The target is an archaeal 4'-phosphopantetheinyl transferase domain-containing protein.

Target sequence: MTIKNRGVIGVGIDIEDISRFRKMSFNKNKEFYRKIFTDNEINYCTKKINLAQHFTARFCAKEAFIKAFPKTSKNKLPNYKDIEILTINGKPLVKYHNKMYNLSISHDKDKAVAVVIIT

Starting nanobody, numbered sequentially along the chain: QVQLVESGGGSVQAGGSLRLSCAASGYTFRRIFEGWFRQAPGKEREGVAALIFSEDILYYADSVKGRFTVSLDNAKNTVYLQMNSLKPEDTALYYCAAMIKRSSGSKPGSERLYWGQGTQVTVSA

Computed backbone of the complex, before any changes:
């Protein structure tokens, strides 16, 4: 198979168990969550019935983005709080330093998978 | 219904090779990706290698780059993982997975994950 790399700078895939965020509930671990998630993400996720699932999806997307992010001498690795997962017209996207990146994400009952492509 | 069936697992000595297959059926719409994840006993699941159909690119985890190759046989609708230069740390249960759009009229974000049952790979020293 021939790899087509034109226009793609990086790609990342991540998988995360939802049980991690069920065990580390938001109410008992607020400092940990505030180190990883933005205020907007926390406000969104805590209004959901399956809040651990929504936090897991966002953590998974952030990890996929970090894996995809170019590692050069001029680039620092992104901090979790500088990465924000947004939904626009039902489509999830990664926002980092005022730029938007494509995100594909899905989950089942026990895990989430995310793919981020940087062009 | 979408089904993924893995095969090709087994036992091999370090330095050996195995080829895993993931035969897919029941698709009605486009795949976003199809690839391989693994989980060793007592470890978290991790992505290994995948075809990303939306961009015609390949993903490989750093730990497998240069040793593993993912490929597609369109005629058989089968994704392969060729694993060369195997190491004991590659010992794991390997899962095929696909993320698929359900229909052309589906809402954005309605992608579904499908998993195979897993195939064991054991690499002895």
């Amino acid at each position: 198979m021939t790899i087509k790399n034109r226009g793609v700078i990086g790609v990342g895939i991540d998988i995360e168990d939802i049980s991690r965020f069920r065990k580390m509930s938001f109410n008992k671990n607020k400092e940990f969550y505030r180190k990883i998630f933005t205020d907007n993400e926390i406000n969104y996720c805590t209004k959901k019935i399956n809040l651990a699932q929504h936090f897991t999806a966002r953590f998974c997307a952030k990890e996929a983005f970090i894996k995809a992010f170019p590692k050069t001498s001029k680039n620092k690795l992104p901090n979790y709080k500088d990465i924000e997962i947004l939904t626009i017209n039902g489509k999830p996207l990664v926002k980092y330093h005022n730029k938007m990146y494509n995100l594909s994400i899905s989950h089942d009952k026990d895990k989430a998978v995310a793919v981020v492509i940087i062009t | 219904q979408v089904q993924l069936v893995e095969s090709g697992g087994g036992s091999v000595q370090a330095g050996g090779s195995l080829r895993l297959s993931c035969a897919a059926s029941g698709y009605t719409f486009r795949r976003i990706f199809e690839g391989w994840f693994r989980q060793a006993p007592g470890k978290e699941r991790e992505g290994v290698a995948a075809l990303i159909f939306s961009e015609d690119i390949l993903y490989y985890a750093d730990s497998v780059k240069g040793r593993f190759t993912v490929s597609l046989d369109n005629a058989k609708n089968t994704v392969y993982l060729q694993m060369n230069s195997l190491k004991p740390e590659d010992t794991a249960l390997y899962y095929c997975a696909a993320m698929i759009k359900r229909s052309s009229g589906s809402k954005p974000g309605s992608e579904r994950l499908y998993w195979g049952q897993g195939t064991q790979v054991t690499v002895s020293a």

Every structure and binding effect described here is computed rather than measured, so even the plausible ones remain predictions.

What happens when the binder's CDR2 takes Ile52Thr, Asp56Tyr and Leu58Phe? Predicted affinity is much lower than for the starting design. Ile52 rests against the target's Val11 and Val115, two hydrophobic strand residues that the smaller, more polar threonine only grazes. Tyr56 loses the backbone hydrogen bond to target Lys4, and Phe58 gives up leucine's contact with target Ile3.

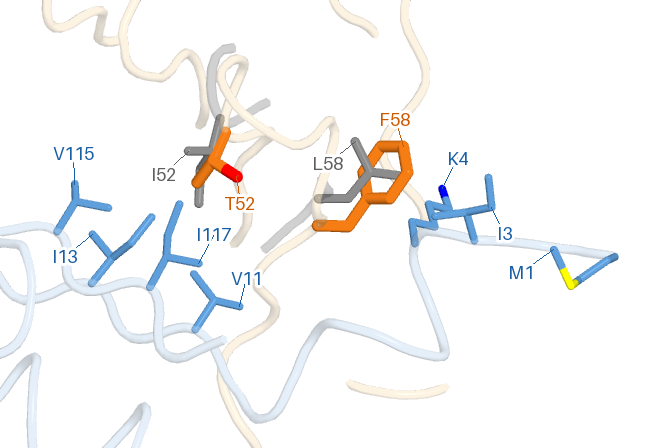
Ile52Thr and Leu58Phe near target Ile3, Val11 and Val115, with old side chains gray, new ones orange and target residues blue. Here and below, any dashes link polar atoms that lie close in one sampled model; a bond that most other predictions lack is treated as absent in the text.

How does the binder fare with Phe33Leu, Leu51Tyr and Tyr59Asn? Computed binding goes down sharply. Originally, Phe33 in CDR1 covers target Val113 and Val115, Leu51 meets target Met1, and Tyr59 lies along target Val11, Gly12 and Ile13. The variant cannot be placed reliably, though removing both rings from this nonpolar surface is a plausible cause.

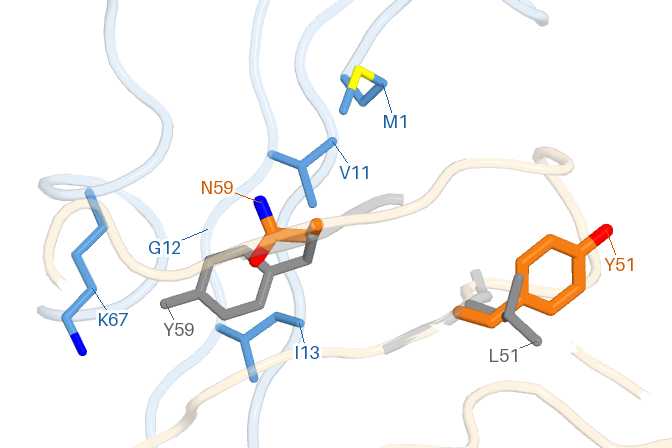
Tyr59Asn and Leu51Tyr beside target Met1, Val11, Gly12 and Ile13.

What about Phe33Met, Ile57Phe and Tyr59His? This combination is computed to be strongly unfavorable. Ile57 normally nestles among target Val8, Val11 and Ile117, where a rigid ring may fit differently, and histidine offers a smaller, more polar face than Tyr59. No dependable complex emerges to check either idea.

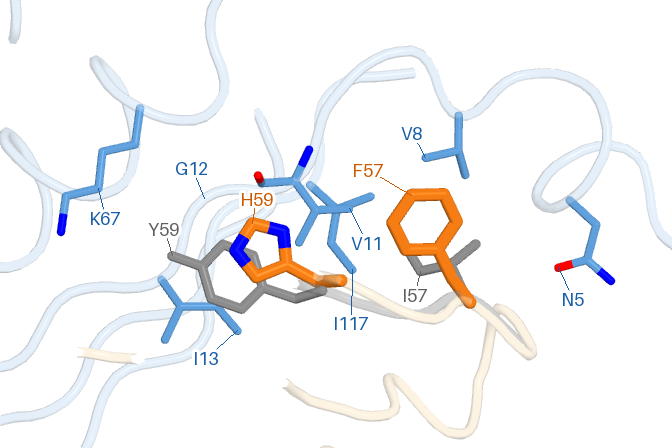
Ile57Phe and Tyr59His with target Val8, Val11, Ile13 and Ile117.

Do Leu58Ser, Glu111Asp and Arg112Asn change anything? They are predicted to diminish binding. In CDR3, Asp111 keeps the backbone hydrogen bond to target Ser106, and position 112 stays marginal. The visible damage is in CDR2, where Ser58 lets go of target Ile3 and the unchanged Ile52 loses target Val11 and Val115, suggesting a cost in hydrophobic packing.

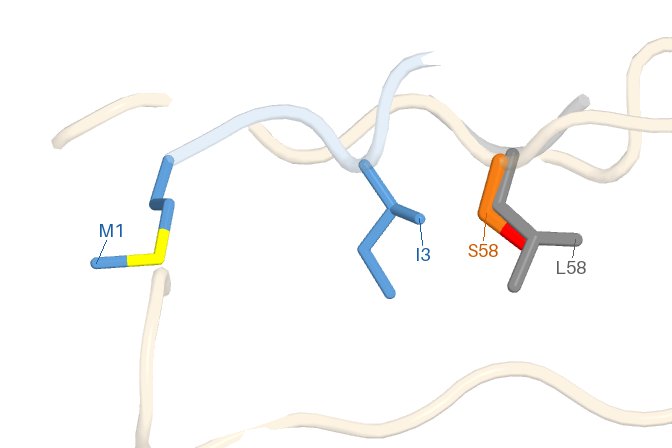
Leu58Ser next to target Met1 and Ile3.

Where do Phe33Asp, Ser54Gln and Tyr59Arg lead? Predicted affinity is far lower, with no trustworthy binding geometry. Ser54 only brushes target Ile117, but the other substitutions put charges where aromatic rings cover the target's nonpolar strands. Burying a charge without a partner is expensive, which probably contributes.

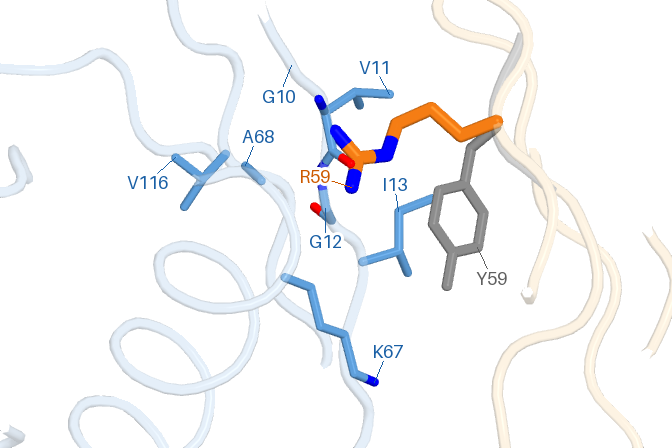
Tyr59Arg, overlaid on the earlier pose, near target Val11, Gly12, Ile13 and Lys67.

What is the effect of Ile32Leu, Glu55Ile and Pro108Asn? They are expected to reduce affinity greatly. In the running best, Ile32 skims target Ser104, Glu55 leans on target Ile117, and Pro108 sits against target Gly90 and Lys91. All three binding loops change at once and the variant's placement is uncertain, so the contacts cannot identify a cause.

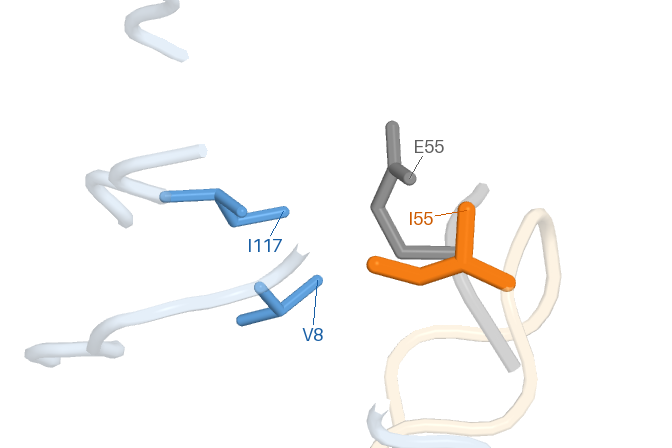
Glu55Ile, superimposed on the earlier pose, beside target Val8 and Ile117.

How do Asp56Glu, Ile57Trp and Glu111Ile play out? Computed binding goes down. Trp57 reaches target Asn5 but leaves Val11, and Glu56 drops the backbone bond to target Lys4. Ile111 keeps its bond to target Ser106 and adds packing there. Meanwhile, binder Phe33, Ile52 and Glu55 lose target Val113, Val11 and Ile117 respectively, perhaps because the bulky tryptophan unsettles the fit, although Phe33 picks up target Ile13.

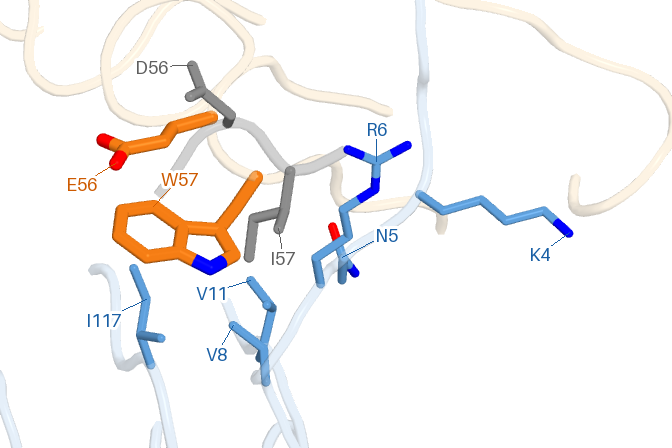
Ile57Trp and Asp56Glu among target Lys4, Asn5, Val8, Val11 and Ile117.

What if the binder carries Asp56Gly, Leu58Val and Tyr59Trp? Predicted affinity is about the same, and the starting design remains the running best. Gly56 preserves the bond to target Lys4, which needs only backbone atoms. Trp59 still covers target Val11 and Ile13 and adds a hydrogen bond to the Val11 backbone. That may offset Val58 leaving the target and Ile52 slipping off target Val115.

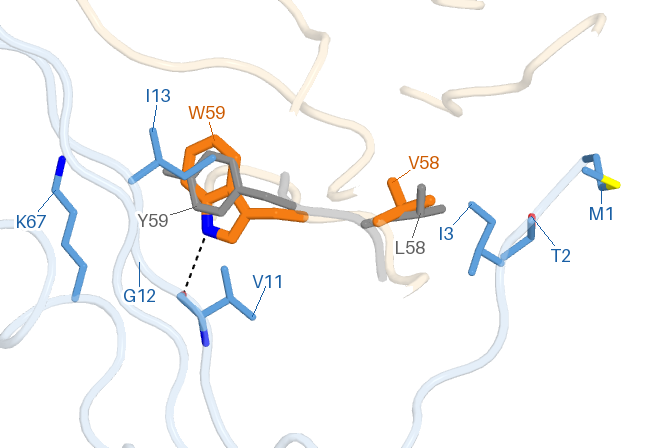
Tyr59Trp and Leu58Val with target Ile3, Val11, Gly12 and Ile13.

How does the interface respond to Ile32Lys, Ala50Tyr and Asp56Thr? The set is computed to be highly unfavorable. Ile32 and Ala50 make only glancing contact with target Ser104 and Ile13 respectively, while Asp56 bonds to target Lys4. A tyrosine may not fit in alanine's space, but without a reliable structure that is a guess.

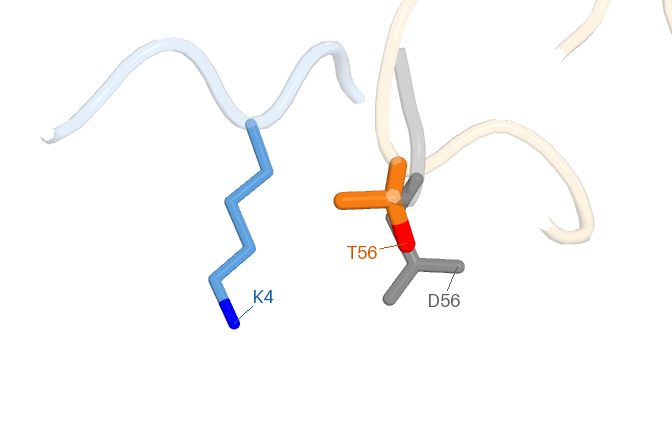
Asp56Thr, laid onto the earlier pose, beside target Lys4.

What comes of Phe33Leu, Asp56Pro and Leu58Phe? Predicted affinity is lower. Leu33 still reaches target Val115 but no longer spans to Val113 as the ring does. Neither Pro56, which lacks a backbone amide hydrogen, nor Phe58 holds a steady contact, so the links to target Lys4 and Ile3 disappear too.

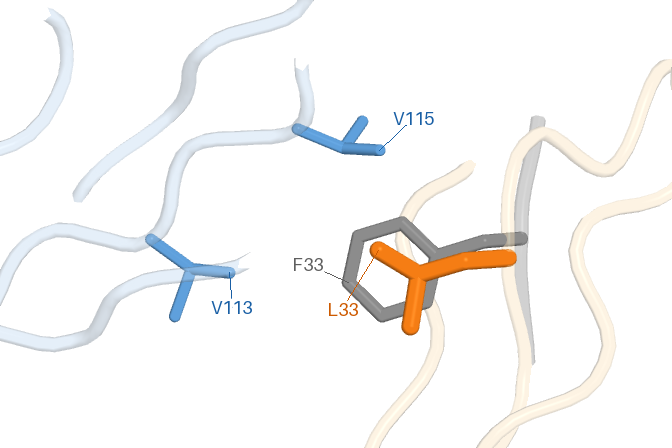
Phe33Leu facing target Val113 and Val115.

What do Ile52Lys, Tyr59Arg and Glu111Arg do together? They are predicted to diminish binding severely, and no convincing arrangement of the complex is found. Ile52 and Tyr59 both cover target Val11, so the likeliest problem is again charge on a hydrophobic patch. The role of Arg111 cannot be separated out.

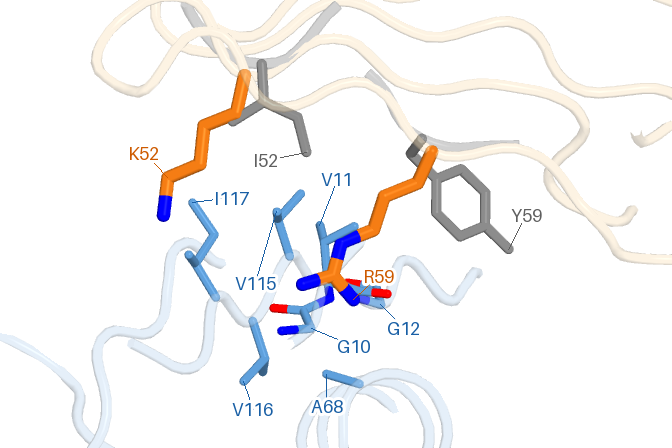
Tyr59Arg and Ile52Lys, overlaid on the earlier pose, near target Val11, Gly12 and Val115.

How about Tyr59Trp, Arg112Leu and Leu113Tyr? Computed binding goes down steeply. Trp59 repeats its earlier contacts, and Leu112 stays peripheral. Tyr113 keeps leucine's contacts with target His107 and Val113 and adds hydrogen bonds to target Asp108 and the target's Lys111 backbone. However, binder Phe37, Ile52 and Ile57 lose target Val113, Val115 and Val11 respectively. The larger ring may gain local contacts at the expense of the wider fit.

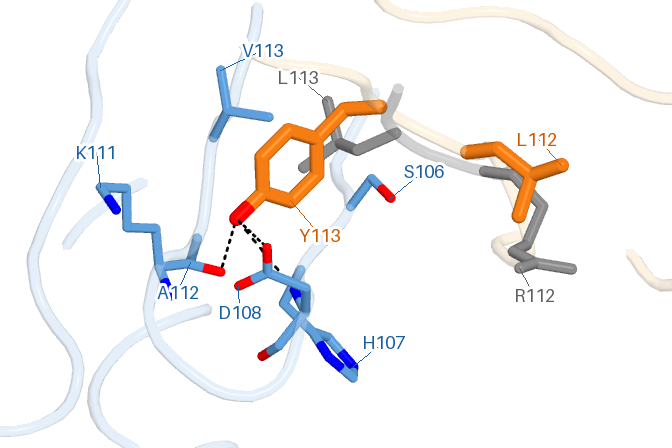
Leu113Tyr and Arg112Leu near target Ser106, His107, Asp108, Lys111 and Val113.

What follows from Ile57Leu, Pro108Gly and Arg112Lys? This variant is predicted to boost binding and becomes the running best. The contacts do not explain why. Leu57 only grazes target Ile117, where isoleucine also engages Val8 and Val11; Gly108 loosens its touch on target Gly90 and Lys91; and Lys112 stays marginal. Even the binder's backbone bond to target Lys4 goes. Glycine might relieve strain in CDR3, but no substitution is tested alone.

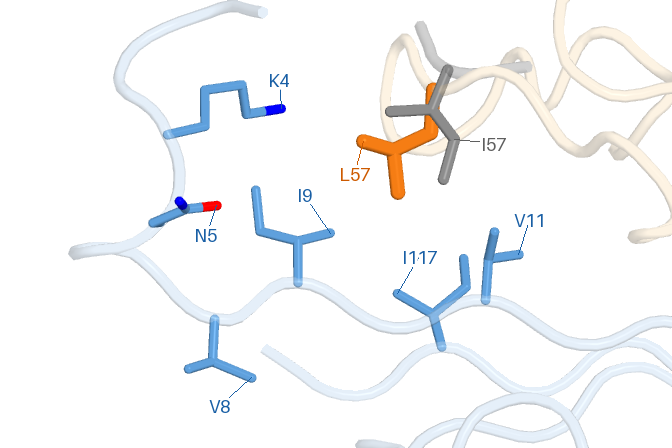
Ile57Leu amid target Val8, Val11 and Ile117.

On that background, what do Ser54Thr, Glu55Val and Glu111Lys bring? They are expected to enhance affinity, and all three carry forward. Val55 keeps target Ile117 and adds Val8, replacing a charge with a nonpolar group beside nonpolar partners. Binder Lys111 retains the backbone bond to target Ser106 and now lies against Ser104, while Thr54 remains at the fringe. Ile52 also regains target Val115 and picks up Ile13, so better overall packing is a reasonable explanation.

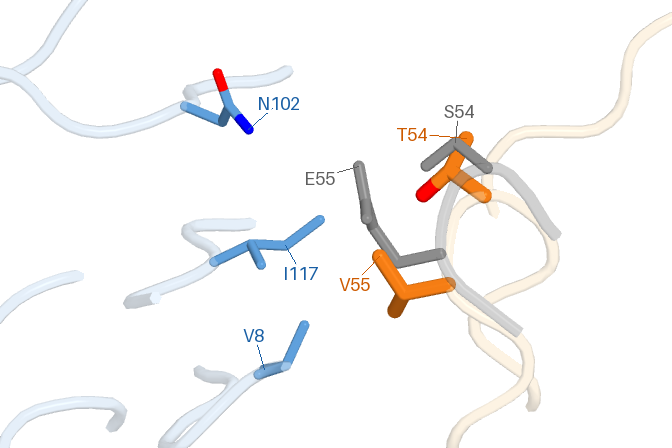
Glu55Val and Ser54Thr near target Val8, Asn102 and Ile117.

How do Tyr59Asn, Gly109Gln and Leu113Gly affect the running best? Predicted affinity is much lower, and they are not kept. Asn59 merely brushes target Val11, and Gln109 loses glycine's faint contact with target Gly90. Gly113 makes a backbone bond to target Ser106 but forfeits leucine's packing on Ser106, His107 and Val113. The binder shifts, probably because two supporting side chains are gone.

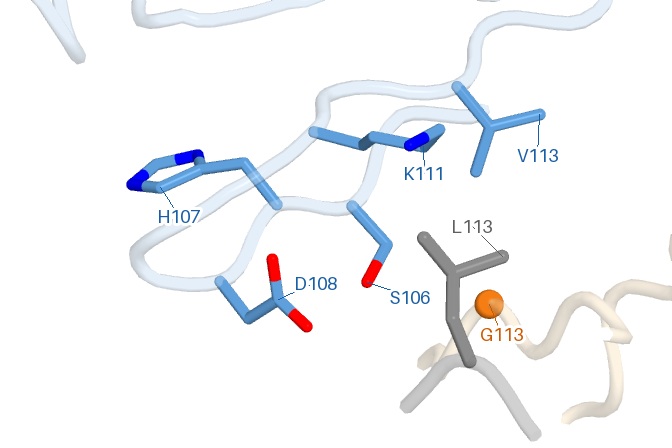
Leu113Gly opposite target Ser106, His107 and Val113.

The best design overall combines Ser54Thr, Glu55Val, Ile57Leu, Pro108Gly, Glu111Lys and Arg112Lys. Its predicted affinity is higher than the starting design's, and its interface is modelled with confidence.

Final sequence: QVQLVESGGGSVQAGGSLRLSCAASGYTFRRIFEGWFRQAPGKEREGVAALIFTVDLLYYADSVKGRFTVSLDNAKNTVYLQMNSLKPEDTALYYCAAMIKRSSGSKGGSKKLYWGQGTQVTVSA

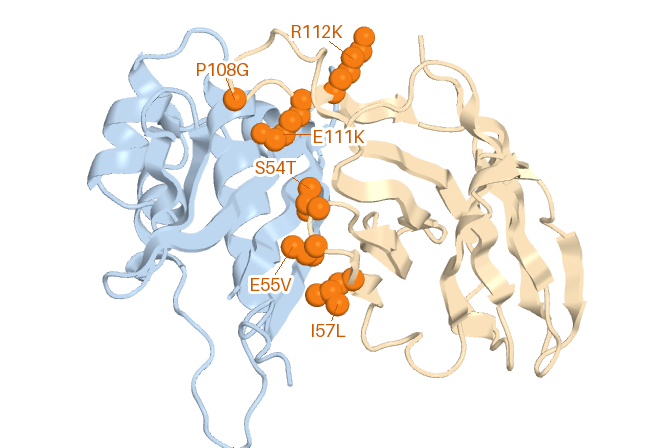
The final complex, with the target pale blue, the binder pale orange and the substituted side chains as orange spheres.

The predictions favor a binder that covers the target's hydrophobic strand residues Val11, Ile13, Ile15, Val113, Val115 and Ile117. On the binder, that means phenylalanine at 33, isoleucine at 52, a large aromatic at 59 (tyrosine, or possibly tryptophan) and leucine at 113. Binder Phe37, Met99 and Trp115, never varied, complete the cover. Around it, binder Glu44 forms a salt bridge with target Arg20, binder Arg45 with target Asp17 and Asp110, and binder Asp62 with target Lys71.

The computed gains come from around this core, and only in groups: valine at 55 with threonine at 54 and lysine at 111, and leucine at 57 with glycine at 108 and lysine at 112. Binder position 111 bonds through its backbone and keeps that bond with varied side chains. The predictions disfavor variants that put charged or smaller polar residues at 33, 52 or 59, large rings at 57, or either glycine or tyrosine at 113, even when new hydrogen bonds appear.